An arginine on a helix marks the middle of this site on an IraD/Gp25-like domain-containing protein, with a loop to one side and a strand bearing two glutamates to the other. The binder is an antibody Fv. All structures and effects on binding are computed, and none has been tested experimentally.

Target: MDSARVYGRGMAFPPRVGADGRIAWSEGEPNVREAIRIVLSTEPGERLRLPAFGAGLRRFLFEPNTLATHTLIRQTIAEALKRWEPRIQVEAVEVQVDEADAESALATITYRLVATQVQERVSLRVGVSA

Starting design: VH: EVQLQQSGAELVKPGASVKISCKASGYTSTYDYINWVKQSRGKSLEWIGYIATGTGNTNYNQRFKGKATLTVDKSSSTAYIQLNSLTSEDSAVYYCARADYLSPGILMYWGQGTSVTVSS VL: DIVMTQTTSSLSASLGDRVTISCRASQDIFSLLNWYQQKPDGTVKLLLYYASKLQSGVPSRFSGSGSGTDYSLTISNLEPEDIATYYCQQHYDLPLTFGGGTKLEIK

In silico complex, binder last:
């Protein structure tokens, strides 16, 4: 399927894409920050037209909140964003126990926008076992 | 090749503080982890903590909370450990060691070590 | 804390020998184990990570094995520069912890 013409949602990712993606919408492309959250909150198989899409972070729900699990989370996030968000270069992914919630790991992604070279950060929680 | 150069040996009095530097060279690395490890004379290695050089975020071994403070100066590619309220039990060689940002527990490159001697 | 135990604190061997150094964890660490060499001058270097993966620049006479709680480092064809103390270290969970070390001496 030609992803440039059809993409499963109105907020898509590739350059100009989009179903027309429009982020910031003035340029027709989706907001990069929103796209990152969509990639990282999506499980493979959730998008019928693009079943490989997503990071699959829910697979960690039953893993202990250890350094080993955090390392897998870091790698999974970095790989998913490299594959699915070409407008950024991931520079670091940090993962630590969320001190307020032993069943969460807090992931912080530092990235650089390829077009502008501006550095930004975004954080999300990944569910794990206490 | 990455090299880590630590500051020189310290001889200090009980109750004082000391600050050890660890400067990376060989190429620029903005997004790694610097680990600190203590080795008392004739003993094994003891992990103190690490700092993410890109953000300054730290993780400490509980035994060293209040004793050690890790910081980083990104502009000079230098990490620091400050040791407070020194006693004779703090006499040791202190190493810094670099890990990449995806695997902070694999200590790939080590500094030469800094000897700290606390004398009365 | 995960306790790492190296029961042999000192080991003597002859040049050319095959030497095995053991390391035991107090729980399963899922092969998340590194080996380090500390030379007599204090210089430390990583030899192996993930129990068996050889770090770049390390001679192939070094190898690692094990799983679960039991791991070992093997040095085949022992050479003079192998005089050192060898440490295992787990990275399954924080705090990172090291074994007590095994000092290798050559007869």
């Amino acid at each position: 399927m030609d992803s440039a013409r059809v993409y499963g949602r109105g907020m898509a990712f590739p350059p100009r894409v989009g179903a027309d993606g429009r982020i910031a919408w003035s340029e027709g492309e989706p907001n990069v920050r929103e796209a990152i959250r969509i990639v990282l909150s999506t499980e493979p198989g959730e998008r019928l037209r693009l079943p490989a899409f997503g990071a699959g972070l829910r697979r960690f729900l039953f893993e202990p909140n250890t350094l080993a699990t955090h390392t897998l989370i870091r790698q999974t996030i970095a790989e998913a964003l490299k594959r699915w968000e070409p407008r950024i270069q991931v520079e670091a992914v940090e993962v630590q126990v969320d001190e307020a919630d032993a069943e969460s790991a807090l992931a912080t992604i530092t990235y650089r926008l390829v077009a502008t070279q501006v550095q930004e950060r975004v954080s999300l929680r990944v569910g794990v076992s206490a | 090749e990455v090299q880590l150069q630590q500051s020189g040996a310290e001889l200090v009095k009980p109750g004082a503080s000391v600050k050890i530097s660890c400067k990376a060279s060989g190429y620029t690395s903005t997004y790694d982890y610097i680990n600190w490890v203590k080795q008392s004379r004739g003993k094994s290695l003891e992990w103190i903590g690490y700092i993410a050089t890109g953000t300054g975020n730290t993780n400490y071994n509980q035994r060293f909370k209040g004793k050690a403070t890790l910081t980083v100066d990104k502009s000079s590619s230098t990490a620091y450990i400050q040791l407070n309220s020194l006693t004779s039990e703090d006499s040791a060689v202190y190493y810094c060691a670099r890990a990449d940002y995806l695997s902070p527990g694999i200590l790939m490159y080590w500094g030469q070590g800094t000897s700290v001697t606390v004398s009365s | 804390d995960i306790v790492m135990t190296q029961t042999t604190s000192s080991l003597s061997a002859s040049l050319g020998d095959r030497v095995t150094i053991s390391c035991r964890a107090s729980q399963d660490i899922f092969s998340l184990l590194n080996w380090y060499q500390q030379k007599p001058d204090g210089t430390v270097k990583l030899l192996l990570y993930y129990a068996s993966k050889l770090q770049s620049g390390v001679p192939s006479r070094f190898s690692g094995s094990g799983s679960g709680t039991d791991y070992s480092l093997t040095i085949s064809n022992l050479e003079p520069e192998d005089i050192a103390t060898y440490y295992c270290q787990q990275h399954y969970d924080l705090p990172l912890t090291f074994g007590g070390g095994t000092k290798l001496e050559i007869k």

Binder residues carry H: (heavy) or L: (light) and are numbered sequentially along each chain; target residues have no prefix. Initially, CDR-H3 lies against the arginine, R74, CDR-H1 and CDR-H2 reach E91 and E94, and CDR-L3 meets T66, L67 and A68.

## Step 1: L:Y50->D

L:Y50 in CDR-L2 only grazes Q75. Introduced into this binder, aspartate is a large predicted setback, and no reliable pose emerges. So slight a contact does not explain the loss.

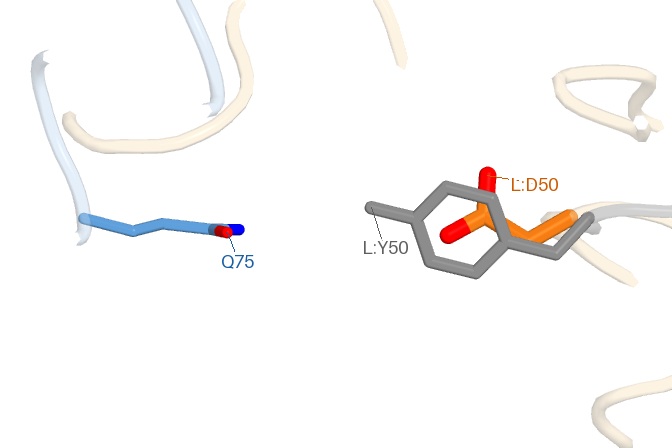
L:Y50->D near Q75, with the old side chain gray, the new one orange and the target's residues blue. Here and below, any dashes link polar atoms that lie close in one sampled model; some don't hold up in repeat predictions, and the text doesn't count them.

## Step 2: L:L32->I

L:L32 in CDR-L1 rests against A68. Taken on its own, isoleucine is predicted to favor binding, and it is kept. It only brushes A68, and the H:G54 backbone loses a hydrogen bond to R121, so the contacts leave the gain unexplained.

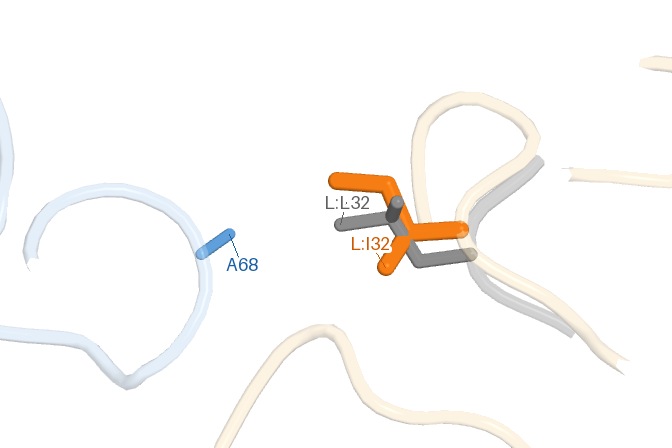
L:L32->I beside A68.

## Step 3: H:L102->Y + L:D93->L

H:L102 in CDR-H3 lies against R74, Q75 and A78; L:D93 in CDR-L3 touches T66 and hydrogen-bonds to the L67 backbone. Modelled with the target, the variant is seemingly a much weaker binder, with no dependable pose. Leucine cannot make the side-chain hydrogen bond and tyrosine may crowd the helix; either could be responsible.

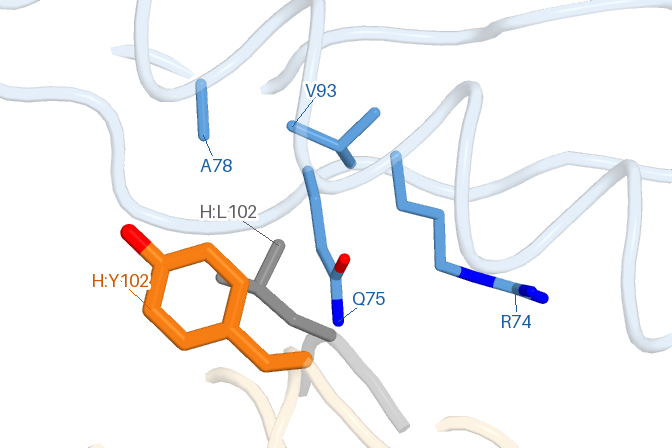
H:L102->Y, overlaid on the earlier pose, with R74, Q75, A78 and V93.

## Step 4: H:S103->T + L:Y92->V

H:S103 in CDR-H3 skims T71 and Q75. L:Y92 in CDR-L3 covers T66 and A68 and shares backbone hydrogen bonds with L67 and A68. One would expect this variant to bind more weakly than the best design so far. Threonine remains peripheral, while valine keeps the backbone bonds but loses the ring's packing, a plausible cost.

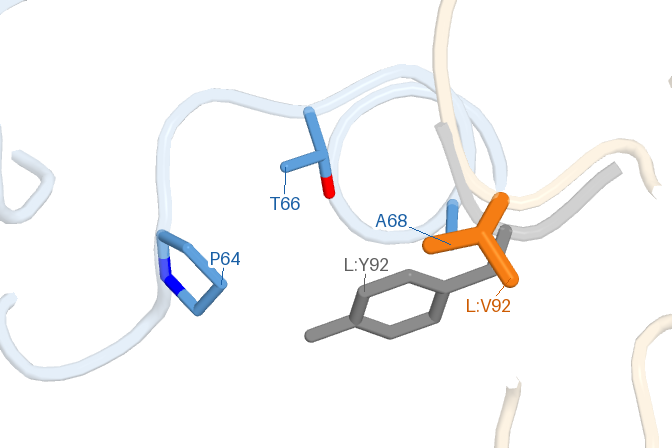
L:Y92->V with P64, T66 and A68.

## Step 5: H:N57->S

H:N57 in CDR-H2 hydrogen-bonds to E94. With serine, predicted affinity is essentially neither gained nor lost, and asparagine stays. The hydroxyl also bonds to E94, apparently standing in for the amide.

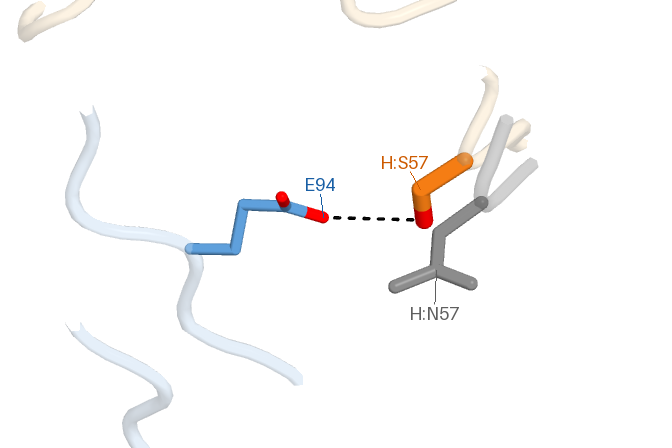
H:N57->S beside E94.

## Step 6: H:T55->D + L:L96->F

H:T55 in CDR-H2 sits against E94 and hydrogen-bonds to it; L:L96 in CDR-L3 just reaches L67. Together, the changes are a major computed setback, leaving the pose uncertain. Aspartate probably repels E94, though the bulkier phenylalanine may also contribute.

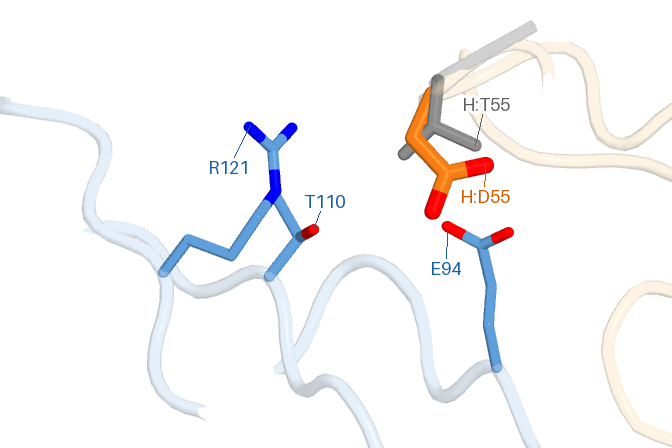
H:T55->D, overlaid on the earlier pose, with E94, T110 and R121.

## Step 7: H:G54->L

H:G54 in CDR-H2 has no persistent target contact. On its own, leucine appears to favor binding in the model and is carried forward. It settles on T110, likely covering strand surface that glycine leaves open. H:T30 now meets E91, and H:Y31 and H:Y33 bond to the E91 and V93 backbones, respectively, although H:Y31 lets go of A92 and Q119.

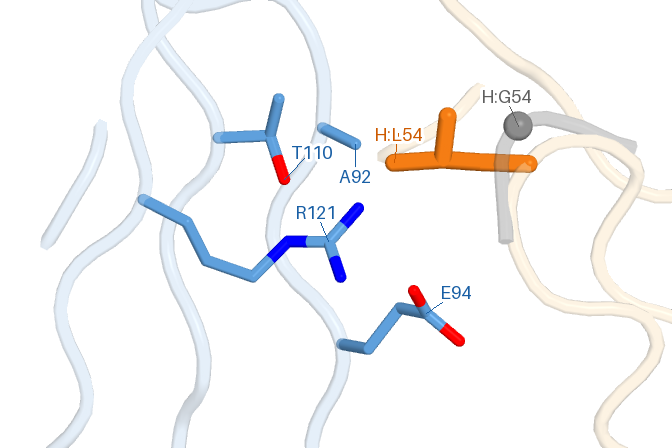
H:G54->L with A92, E94, T110 and R121.

## Step 8: H:S103->D + L:Y50->V

In the best design so far, both original residues hydrogen-bond to Q75. The modelled variant is seemingly a weaker binder. Aspartate leans on T71, valine makes no lasting contact, and H:T30 and H:Y31 lose contacts with E91. These losses and the missing Q75 bonds may outweigh new CDR-H3 contacts with R74 and L67.

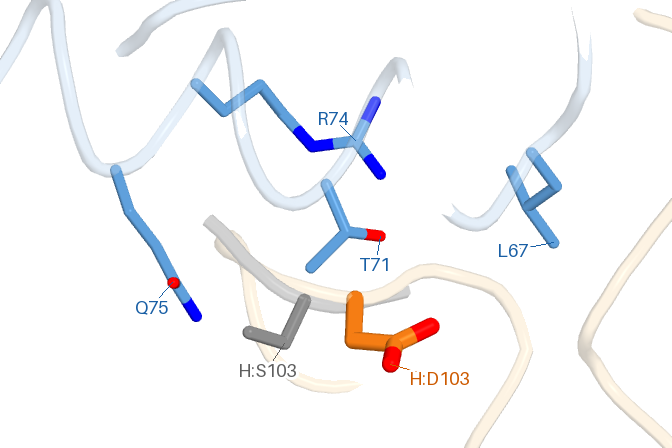
H:S103->D with L67, T71, R74 and Q75.

## Step 9: H:L54->D + H:T55->P

H:L54 covers T110, and H:T55 bonds to E94. One would expect this variant to bind far more weakly. Aspartate forms a salt bridge with R121, which proline merely grazes, but both original contacts vanish, as do the CDR-H1 gains of step 7. The ion pair seems a poor trade for the fit along the strand.

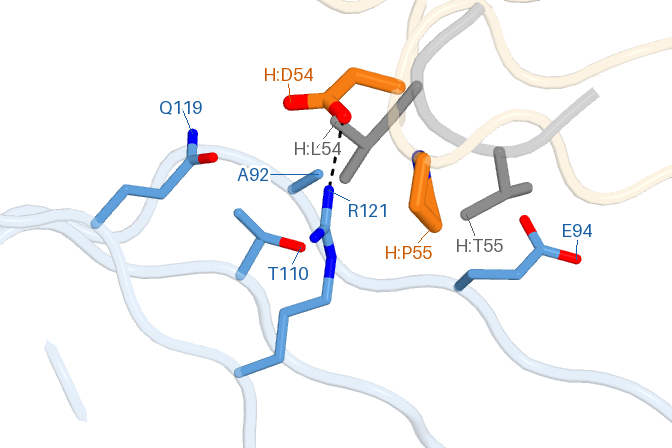
H:L54->D + H:T55->P with E94, T110 and R121.

## Step 10: H:L54->Y + H:T55->Y

The same partners of T110 and E94 both become tyrosine. As a result, predicted affinity is lost. H:Y54 contacts T110 and bonds to Q119, while H:Y55 spreads over A92, E94, T108 and R121 and bonds to T110. H:Y33 picks up E94, but the CDR-H1 gains of step 7 again disappear, suggesting that the rings shift that loop.

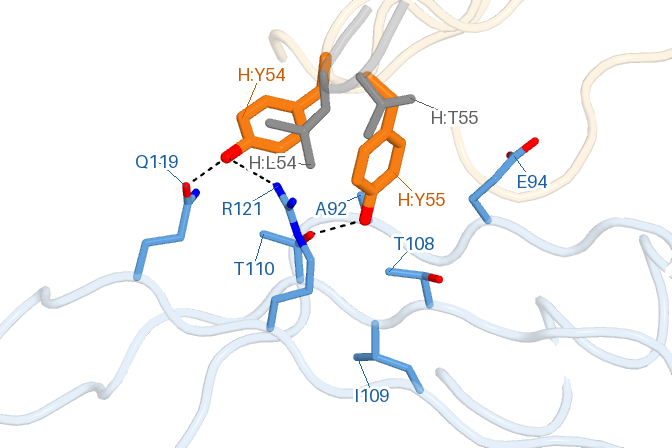
H:L54->Y + H:T55->Y with A92, E94, T108, T110, Q119 and R121.

## Step 11: H:Y31->G + H:Y101->W

H:Y31 in CDR-H1 holds E91 through packing and a backbone hydrogen bond; H:Y101 in CDR-H3 touches A92. Introduced together, the changes are a predicted improvement, and both are kept. Tryptophan spans R74, A92 and V93 and bonds to the E91 backbone, while glycine hardly reaches the strand. CDR-H2 gains contacts, though H:Y33 and H:L102 lose some. Removing one ring may make room for a larger one that bridges helix and strand.

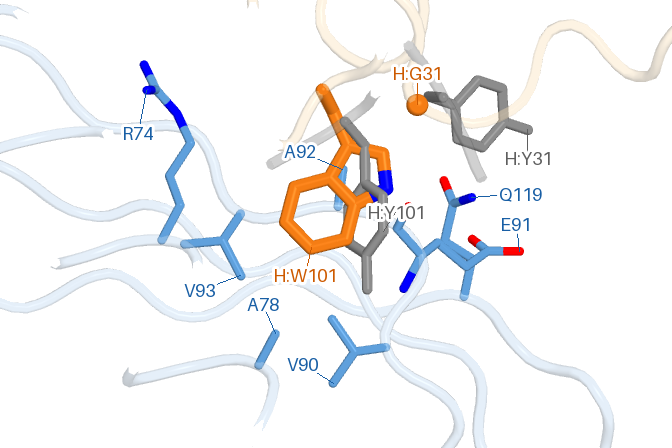
H:Y31->G + H:Y101->W with R74, E91, A92 and V93.

## Step 12: H:A52->F + L:H91->G

H:A52 in CDR-H2 abuts E94; L:H91 in CDR-L3 brushes L67 and A68. Taken together, the changes appear to disfavor binding in the model. Phenylalanine covers A92 and E94, and glycine skims L67, but H:L54 loses its packing on E91, H:W101 its bond to E91, and H:L102 its packing on R74. The added ring may displace neighbors, or glycine may loosen CDR-L3.

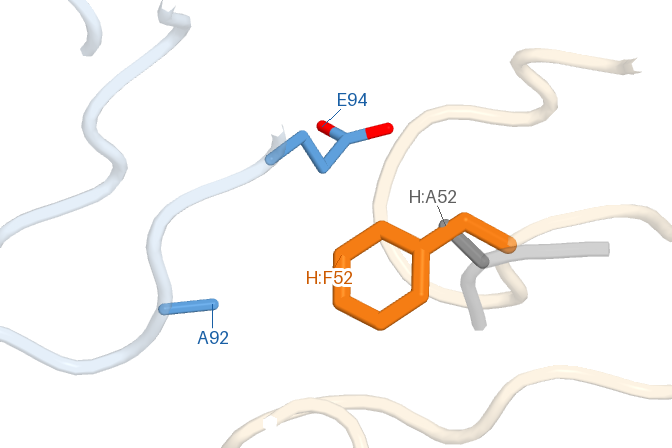
H:A52->F with A92 and E94.

## Step 13: H:N57->S

This change returns in the updated binder, where H:N57 still bonds to E94. The modelled variant seems about equal as a binder and is not kept. Serine now only grazes E94 and Q96, suggesting that this hydrogen bond is dispensable.

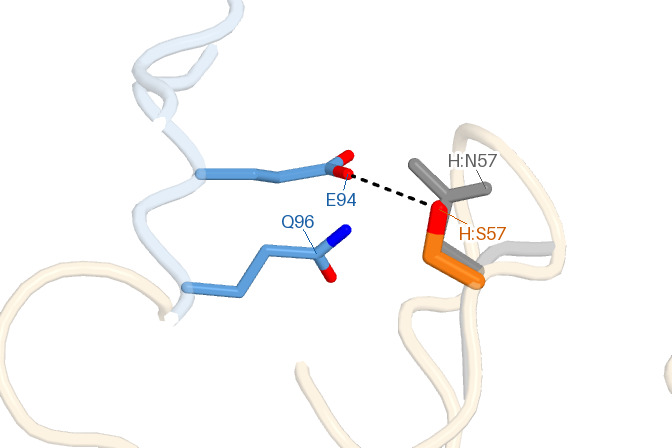
H:N57->S with E94 and Q96.

## Step 14: H:Y33->R

H:Y33 in CDR-H1 lightly touches R74 and E94. One would expect the arginine variant to bind more weakly. Its positive charge lands near R74, against which H:W101 and H:L102 no longer pack. Repulsion likely disturbs this patch, despite the acidic E94 nearby.

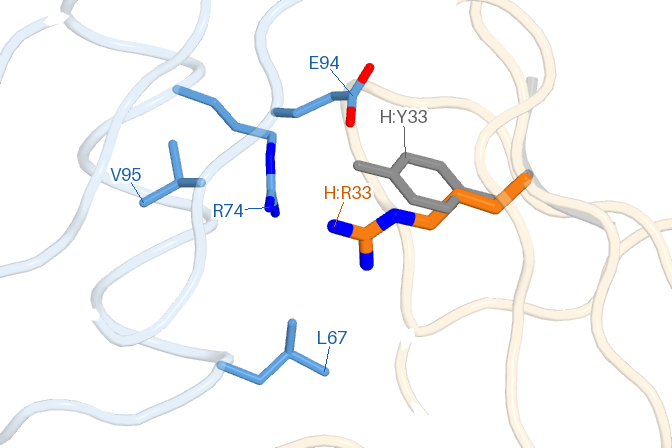
H:Y33->R with L67, R74, E94 and V95.

## Step 15: H:P104->R + L:Y92->H

H:P104 in CDR-H3 rests on R74, and L:Y92 holds the stretch from T66 to A68. With these changes, much predicted affinity is lost, and no convincing pose remains. An arginine beside R74 may be repelled, and histidine may pack less well than tyrosine; their effects cannot be separated.

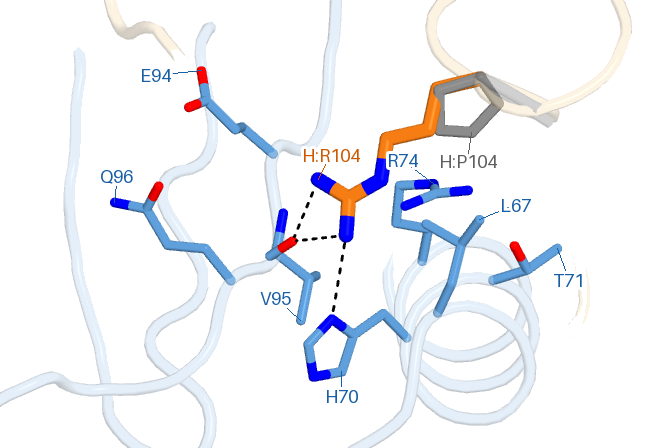
H:P104->R with L67, H70, T71, R74 and E94.

## Step 16: H:A52->N + H:S103->N

H:A52 contacts E94, while H:S103 scarcely reaches T71. Introduced into this binder, the pair is a computed improvement and is retained. H:N52 stays against E94, H:N103 packs against T71, H:G31 gains a backbone bond with E91, and H:W101 reaches V90. Contacts with R121 fall away, including a like-charge approach by H:K74. Modestly larger, neutral side chains may improve the fit, though neither can be credited alone.

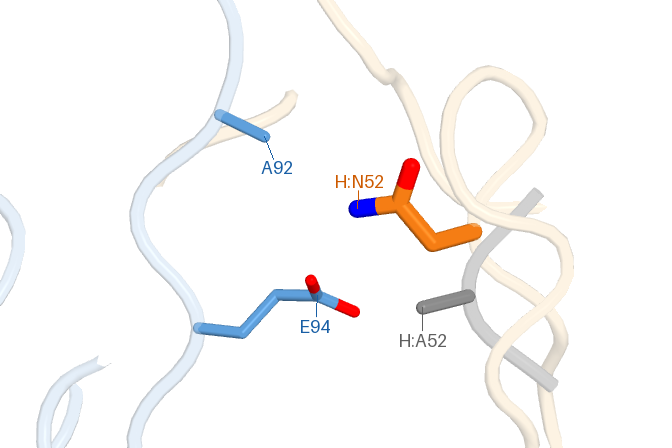
H:A52->N with A92 and E94.

## Step 17: H:T30->V + H:Y50->I

H:T30 in CDR-H1 lies against E91; H:Y50 in CDR-H2 grazes L67. Taken together, the changes are predicted to disfavor binding strongly, and no trustworthy pose results. Both remove a hydroxyl, but these modest contacts do not account for so large a loss.

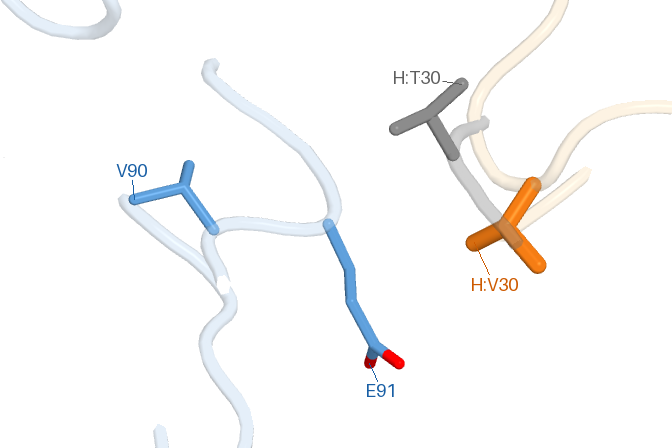
H:T30->V, overlaid on the earlier pose, with V90 and E91.

## What the predictions favor

The best design overall comes from step 16 and is predicted to bind far better than the start, with a confidently modelled interface. It carries H:Y31->G + H:A52->N + H:G54->L + H:Y101->W + H:S103->N + L:L32->I.

Final design: VH: EVQLQQSGAELVKPGASVKISCKASGYTSTGDYINWVKQSRGKSLEWIGYINTLTGNTNYNQRFKGKATLTVDKSSSTAYIQLNSLTSEDSAVYYCARADWLNPGILMYWGQGTSVTVSS VL: DIVMTQTTSSLSASLGDRVTISCRASQDIFSILNWYQQKPDGTVKLLLYYASKLQSGVPSRFSGSGSGTDYSLTISNLEPEDIATYYCQQHYDLPLTFGGGTKLEIK

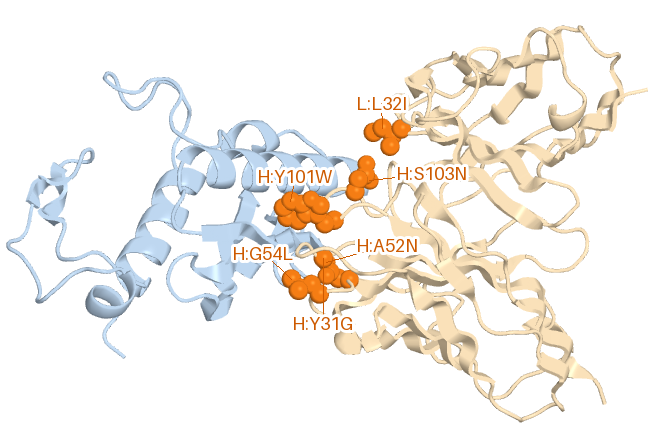
The final complex, with the target pale blue, the binder pale orange and side chains that differ from the start as orange spheres.

Along the strands, the predictions favor leucine at H:54 against T110 and E91, and tryptophan at H:101, paired with glycine at H:31, over A78 and V90 to A92. Around E94 they favor compact, neutral polar residues at H:52 and H:55, while H:57 accepts asparagine or serine.

On the helix, H:L102, H:N103 and H:P104 supply uncharged packing against T71, R74, Q75 and A78. At its start, the favored arrangement keeps the L:Y92 ring, hydrogen bonds from L:Y92 and L:D93 to the target backbone, and L:L94 against L67. Isoleucine at L:32 and tyrosine at L:50 are preferred for less evident reasons.

The predictions argue against positive charge near R74 and aspartate at L:50. Less certainly, since the evidence comes from paired changes, they disfavor acidic residues at H:54 and H:55, aromatic rings at H:52, H:54, H:55 and H:102, and replacing H:T30 and H:Y50 together with purely hydrophobic residues.